Binder mutations against a bacterial OmpA-like domain-containing protein

Target sequence: MFLNAGNDLGVVAAGVGSDLFEVLGLNPIYFDLDKDKIRNDAEVELRKVVAVLKKYPSMKIDVRSHTDSRANDAYNMDLSNRRAQSTIAWLVENGGIEASRLSGQGYGETQLVNECANGVDCSEGKHQLNRRSEFIIVE

Starting binder sequence: NRRILETLKILLELKIIFLEIDLAEGVGDRPQPYGPGDPDNPDGPYRPLYPSSAQQKKEREEAKEMLAIVRKLLQ

Here is the predicted structure of the unmutated complex.
């Protein structure tokens, strides 16, 4: 439950399968076009993820990473997998989180947050919203 | 109910931690990264990802006041 977001307390209590954004109001981390580098703004959000994982030492997170729709599927699958790996590496190396608590994979362009699929003209800002990693509670 | 108060305590503690991280990084005082837009106007201007530092300081103080009340109720 998010007190200022009006979220269902039952979602917070269950926890598992929930996105940390939905439960705690954390933002996804975003990537620049064609990049898997962790941006400086993303590091702020990742520090919050670390704080959560330290507060709940039995919690495990699945990192789900995505691209926008503007390259072919094979390229986007590879790029999104690299984004998931970069996200996990940051949490381990900078956050001190045990690697066994983290899993992750790329989804390419298969899970867009908006209508910006192949053949649809969208602003760069809408494409930016798809270049992201999300954090799903798995335990 | 005690279970609800314990949940609220945890959420307030995390909110304060998140706001302190945001304030220490100064994210409310610099150009905003892209975040979710207005669902009613998806092509319109982007909303700031972070509130201003003044708003963040206000929210932190409010959360601390609520946490103090919740802690007293749990004693």

All structures and binding outcomes here are computed predictions, not measurements.

What happens when the starting binder changes K to T at position 15 and F to W at position 18?

Prediction: The modelled interface deteriorates. Position 15, in the first helix, makes no lasting contact either way. W18 keeps F18's contacts with target L24, L26, K48 and V52 and adds a hydrogen bond to the K48 backbone. The binder shifts, however, perhaps to fit the larger ring. The starting design remains the baseline.

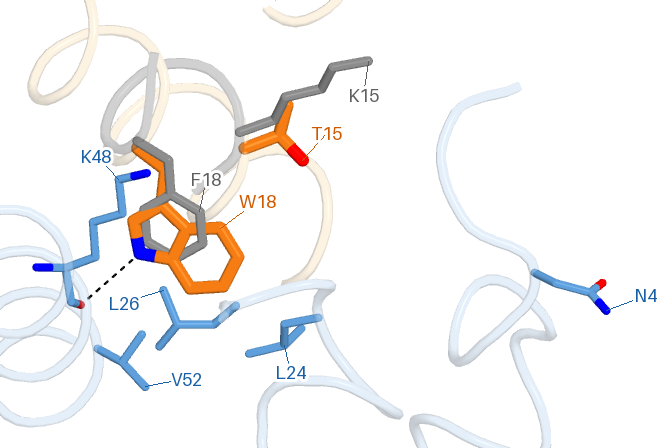
F to W at 18 and K to T at 15 near target L24, L26, K48 and V52, with old side chains gray, new ones orange and the target blue. The close-ups each come from a single predicted structure, whose polar contacts are dashed; a bond that most other predictions lack is treated as absent in the text.

What about F to K at position 18 and V to I at position 27?

Prediction: This variant is predicted to weaken binding and is dropped. K18 loses target L24 and V52, and its charge probably suits this greasy patch poorly. In the binder's loop, I27 only grazes target V44, which V27 rested against.

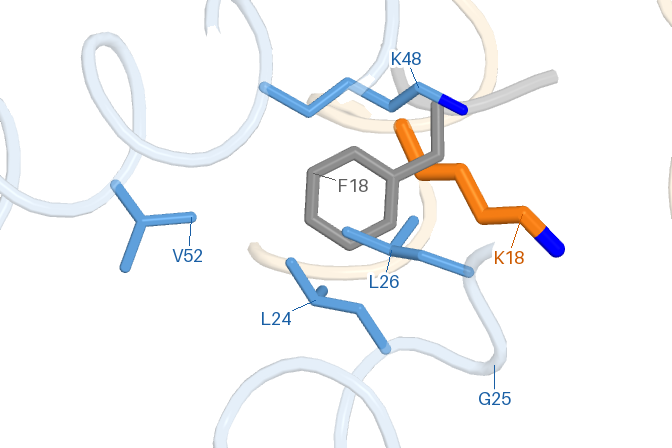
F to K at 18, with target L24, L26, K48 and V52.

How does the binder fare with L to R at position 12 and P to E at position 33?

Prediction: The pair is predicted to destabilize the complex greatly and is discarded. Position 12 stays off the target. Loop residue 33 trades contact with target D41 for a hydrogen bond to N40, and the shifted binder loses its hold on target V44. An acid near D41 may be unfavorable, though neither mutation is tested alone.

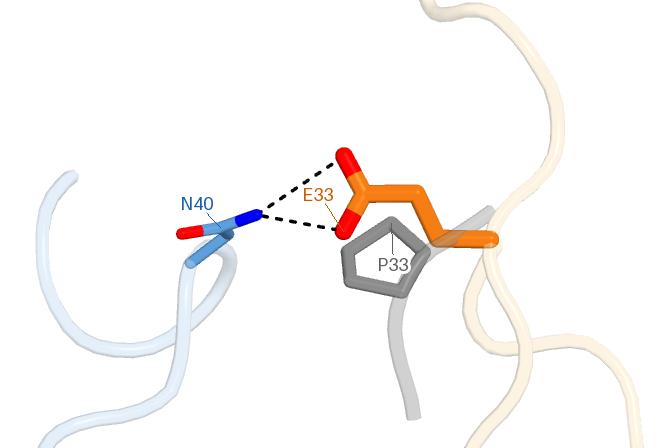
P to E at 33 beside target N40, with the old binder overlaid on the new pose.

What follows from Y to P at position 34 and R to Y at position 47?

Prediction: These loop mutations are predicted to boost binding, and both enter the baseline. P34 gives up Y34's contact with target Q128. Binder R47 had no lasting partner, whereas Y47 lies against target Y30 and L129. That aromatic and hydrophobic contact plausibly outweighs the loss.

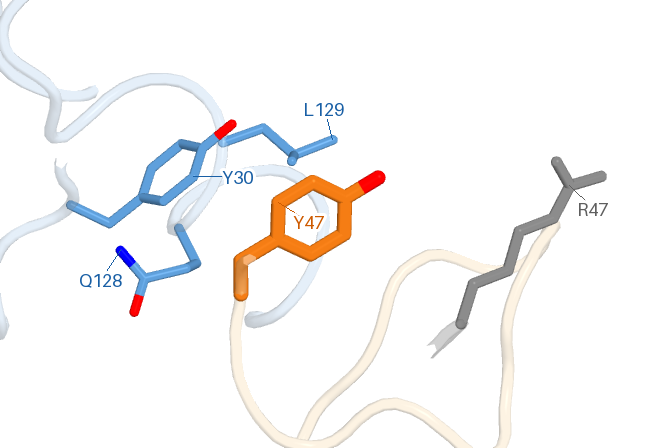
R to Y at 47 near target Y30, Q128 and L129, with the old binder overlaid on the new pose.

What is the effect of E to A at position 13 with F to W at position 18?

Prediction: The combination is predicted to be harmful, so the baseline stands. A13 cannot form E13's salt bridge with target K55. W18 again bonds to the target K48 backbone as the binder shifts. Both tryptophan variants fall short, hinting that this extra bond is no advantage.

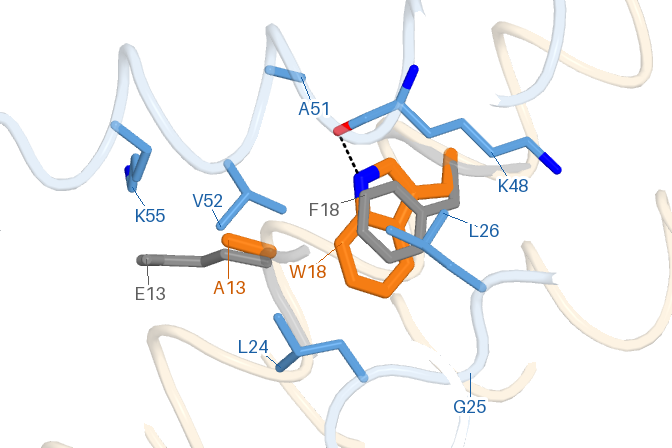
F to W at 18 and E to A at 13, with target L24, L26, K48, V52 and K55.

What do L to F at position 14 and P to A at position 36 do?

Prediction: The modelled interface improves, and this variant becomes the baseline. On the first helix, L14 touched target L24 and K55; F14 also reaches V52 and Y56. The broader ring likely fills this largely hydrophobic site better. In the loop, A36 loses proline's contact with target E124.

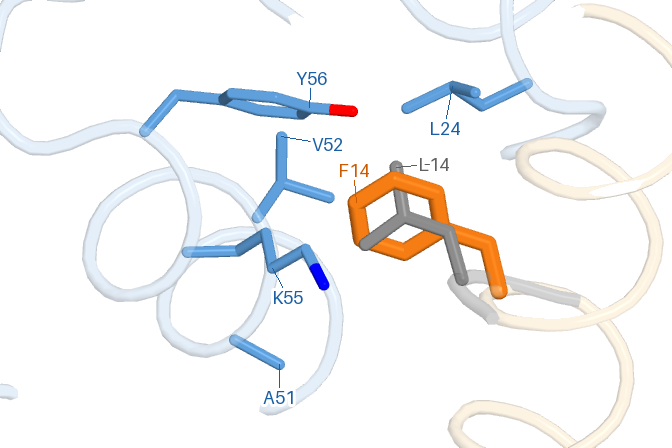
L to F at 14, with target L24, V52, K55 and Y56.

Suppose the binder takes F to L at position 14 and D to A at position 22?

Prediction: The variant is predicted to diminish binding and is set aside. L14 lets go of target V52 and Y56. A22 escapes D22's closeness to the like-charged target E45 but sacrifices a salt bridge with K48. Either loss could matter.

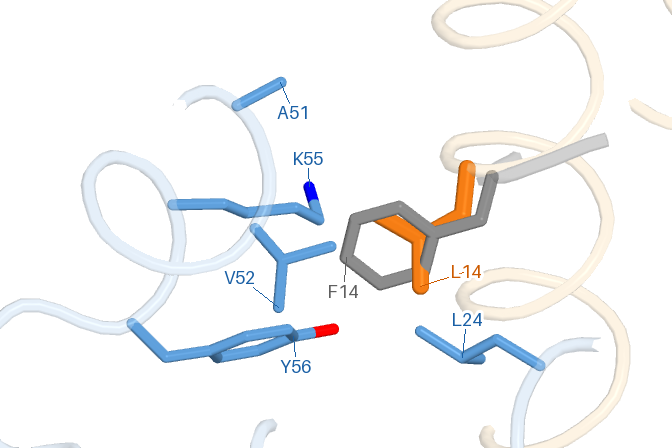
F to L at 14, with target L24, V52, K55 and Y56.

What results from R to F at position 3, R to D at position 30 and P to W at position 39?

Prediction: Together they are predicted to weaken binding, and none is kept. F3 touches target F2 and L3 instead of N4 and A5, losing a hydrogen bond to the A5 backbone. D30 drops faint contacts with target N40 and V44. W39 meets target L129 but loses P39's backbone hydrogen bond with K126. The new hydrophobic contacts apparently do not compensate.

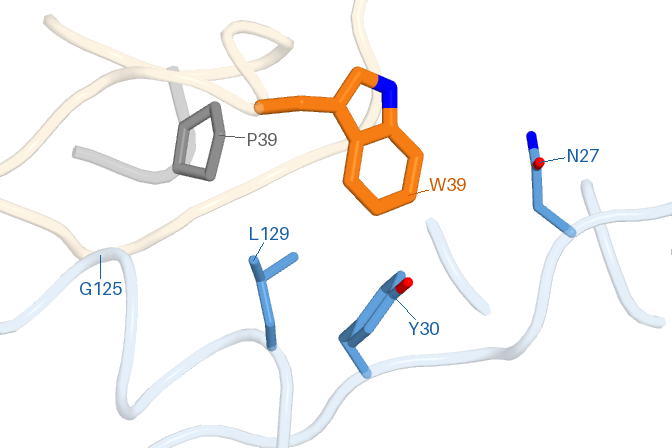
P to W at 39, with target Y30, G125 and L129.

How do E to Y at position 25 and D to A at position 40 compare?

Prediction: They are predicted to be harmless but no improvement, leaving the baseline unchanged. Like E25, helix residue Y25 lies against target V44 and R47, with a hydrogen bond to R47 replacing the salt bridge. A40 loses only glancing contacts with target S123 and K126. Position 25 seems not to need a charge.

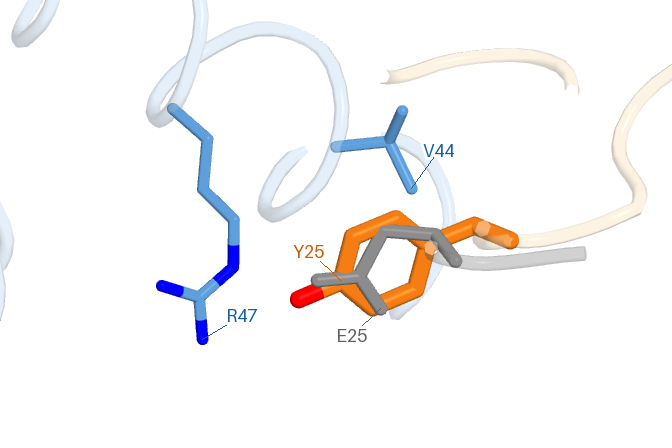
E to Y at 25, with target V44 and R47.

What happens with F to L at position 14 and Y to P at position 46?

Prediction: The modelled interface deteriorates, and the baseline holds. L14 again misses target V52. In the loop, P46 still touches target Q128 and L129 but loses Y30 and a backbone hydrogen bond to Q128. Thinner coverage at either site may be responsible.

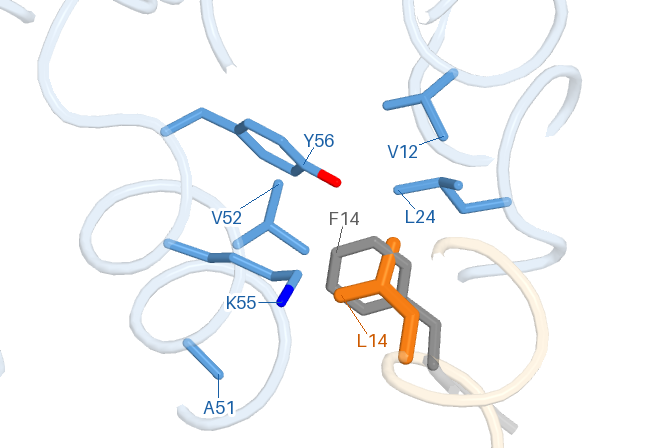
F to L at 14, with target L24, V52, K55 and Y56.

What about I to E at position 10 and F to L at position 18?

Prediction: This pair is predicted to diminish binding sharply and is dropped. I10 only brushed target V11 and Y56, while E10 hydrogen-bonds to Y56. The smaller L18 loses target L24 and V52. A polar bond at the edge probably cannot replace that hydrophobic contact, and the new charge may carry its own cost.

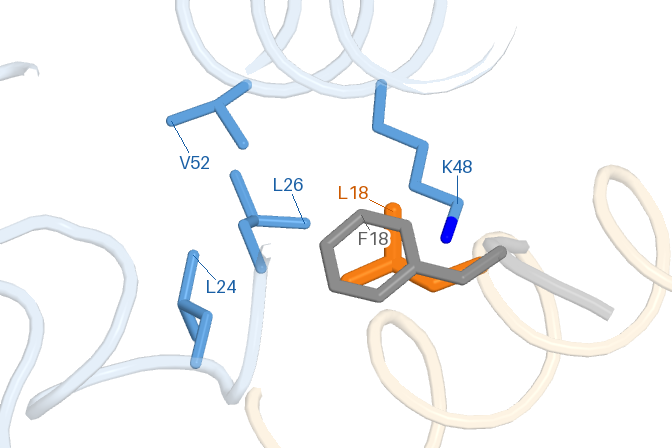
F to L at 18, with target L24, L26, K48 and V52.

How does the binder respond to F to L at position 14, R to M at position 30 and P to A at position 45?

Prediction: The variant is predicted to destabilize the complex, so the baseline stays. L14 loses target V52 and Y56, M30 loses light contacts with N40 and V44, and A45 leaves Q128. Every return to L14 has fared worse, which points to the ring's value, although other mutations always came with it.

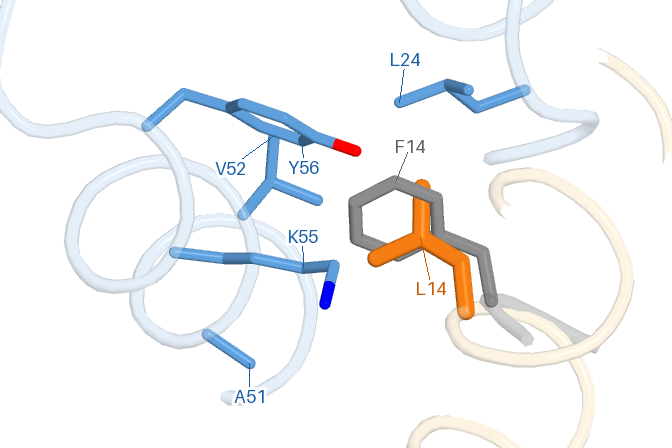
F to L at 14, with target L24, V52, K55 and Y56.

What comes of I to Y at position 4, E to N at position 6 and L to V at position 11?

Prediction: The modelled interface is about as good as before, and the baseline is retained. Position 4 stays off the target, N6 loses target A5, and V11 loses slight contacts with L3, V23 and L24. Binder E13's salt bridge with target K55 also disappears, suggesting it is dispensable.

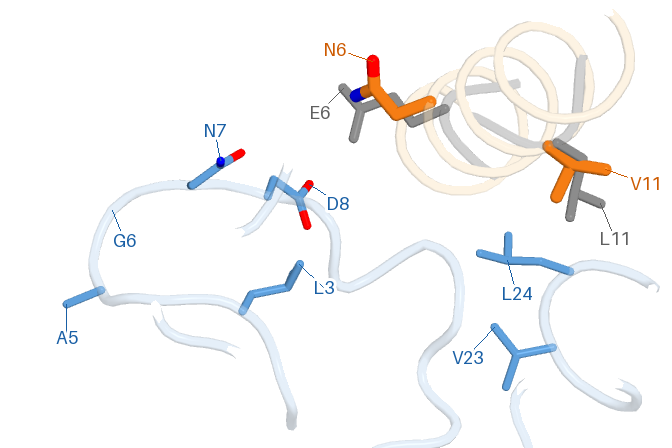
L to V at 11 and E to N at 6, with target L3, A5, V23 and L24.

What is the effect of R to E at position 3 and E to R at position 6?

Prediction: The charge swap is predicted to be harmless, without displacing the baseline. R3 touched target N4 and A5, and E6 touched A5; neither replacement holds a contact. This end of the helix seems to contribute little.

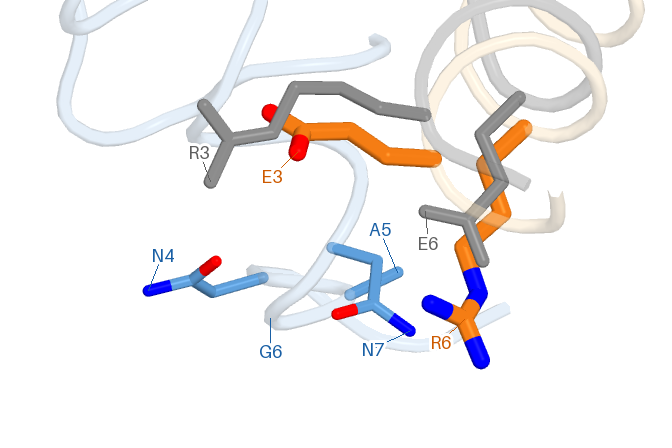
R to E at 3 and E to R at 6, with target N4 and A5.

What follows from R to L at position 30 and Y to H at position 50?

Prediction: These loop mutations are predicted to be harmful and are discarded. L30 loses marginal contacts with target N40 and V44. H50 lacks Y50's hydrogen bond to target E45, perhaps because histidine is shorter. Every variant replacing R30 has also declined, so the cause is uncertain.

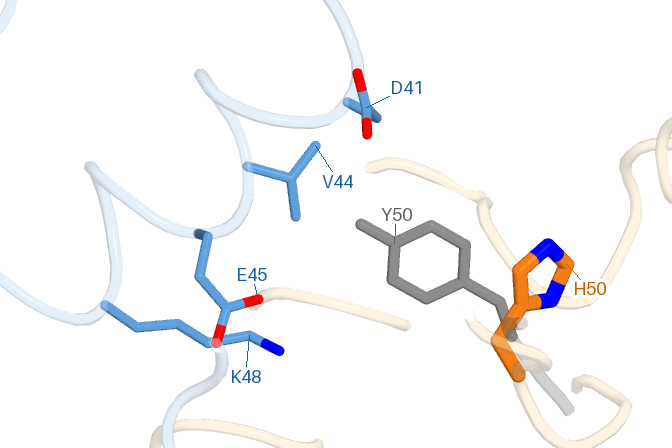
Y to H at 50, with target D41, V44, E45 and K48.

What do F to L at position 18 and D to E at position 22 do?

Prediction: They are predicted to weaken binding, and neither is kept. E22 preserves the salt bridge with target K48 and adds close contact there, while remaining near the acidic E45. L18 retains target L24 this time but misses V52, making the lost ring the likelier cause.

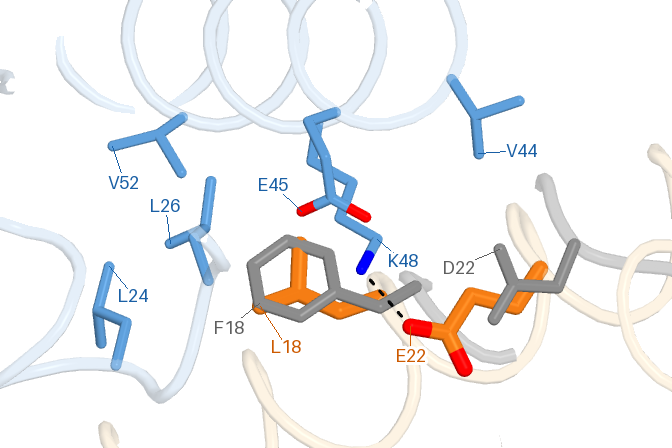
F to L at 18 and D to E at 22, with target L24, L26, E45, K48 and V52.

Suppose the binder takes I to V at position 21, P to F at position 39 and Y to G at position 46?

Prediction: Modelled binding is essentially unchanged, as is the baseline. V21 keeps I21's contacts with target R47 and K48. G46 gives up target Y30, Q128 and L129 and forms a backbone hydrogen bond to target R39. Meanwhile F39 covers the vacated patch and keeps its backbone bond with target K126. One ring appears to stand in for another.

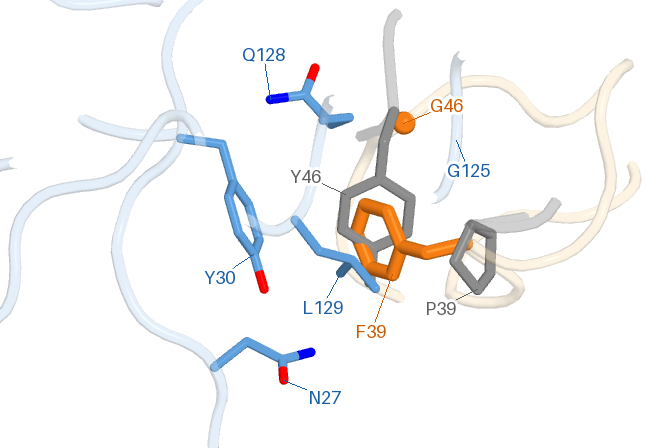
P to F at 39 and Y to G at 46, with target Y30, Q128 and L129.

What results from D to T at position 38, P to A at position 51 and S to R at position 53?

Prediction: The variant is predicted to strengthen binding and becomes the baseline. Positions 38 and 51 in the loop and 53 in the second helix make no lasting target contact before or after, so the effect is presumably indirect. As the binder shifts, its P33 meets target D41, and P34 rests on target R39 with a backbone hydrogen bond. Binder P39 loses its bond with target K126, and Y46 leaves Q128 and L129.

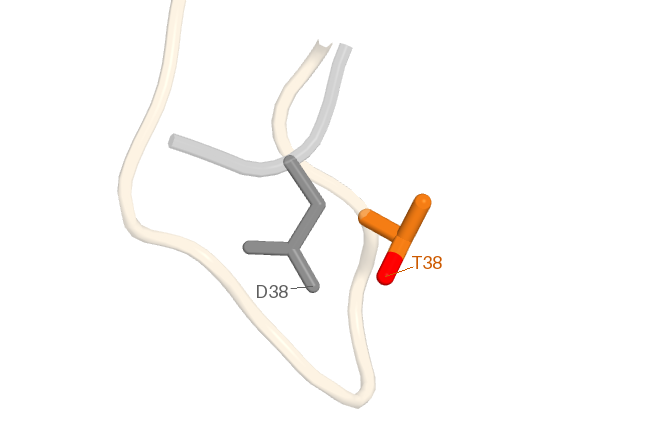
D to T at 38, with no target residue close enough to draw.

This last variant is the best overall and is predicted to bind far better than the starting design. It carries F14, P34, A36, T38, Y47, A51 and R53.

Final binder sequence: NRRILETLKILLEFKIIFLEIDLAEGVGDRPQPPGAGTPDNPDGPYYPLYASRAQQKKEREEAKEMLAIVRKLLQ

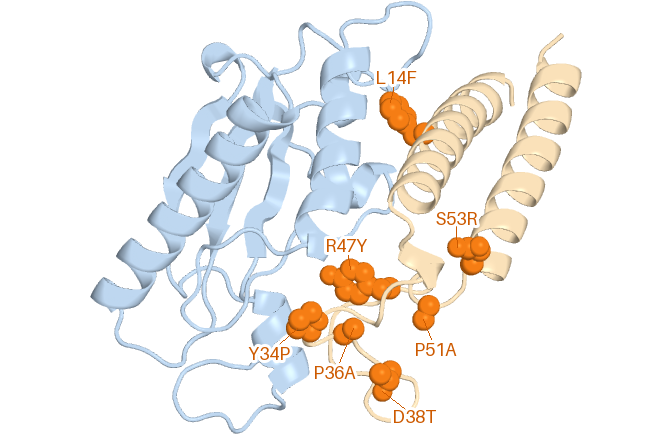
The final complex, with the target pale blue, the binder pale orange and side chains that differ from the start as orange spheres.

For this target, the predictions favor phenylalanine at binder positions 14 and 18, covering target L24, L26, V52, Y56 and the stems of K48 and K55. Further along the helix, they favor a branched hydrophobic residue at 21, an acid at 22 facing target K48, and glutamate or tyrosine at 25 facing target R47.

They also favor a loop that covers target Y30, Q128 and L129, though the residue doing so can vary. In the final model it is P45, while binder P33, Y47 and Y50 meet target D41, P34 meets R39, and D43 hydrogen-bonds to S123.

The predictions argue against leucine at 14 and against leucine, lysine or tryptophan at 18. They also suggest caution with glutamate at 10 or 33 and with replacing R30 or Y50. Because these mutations always came with others, each individual preference remains an inference.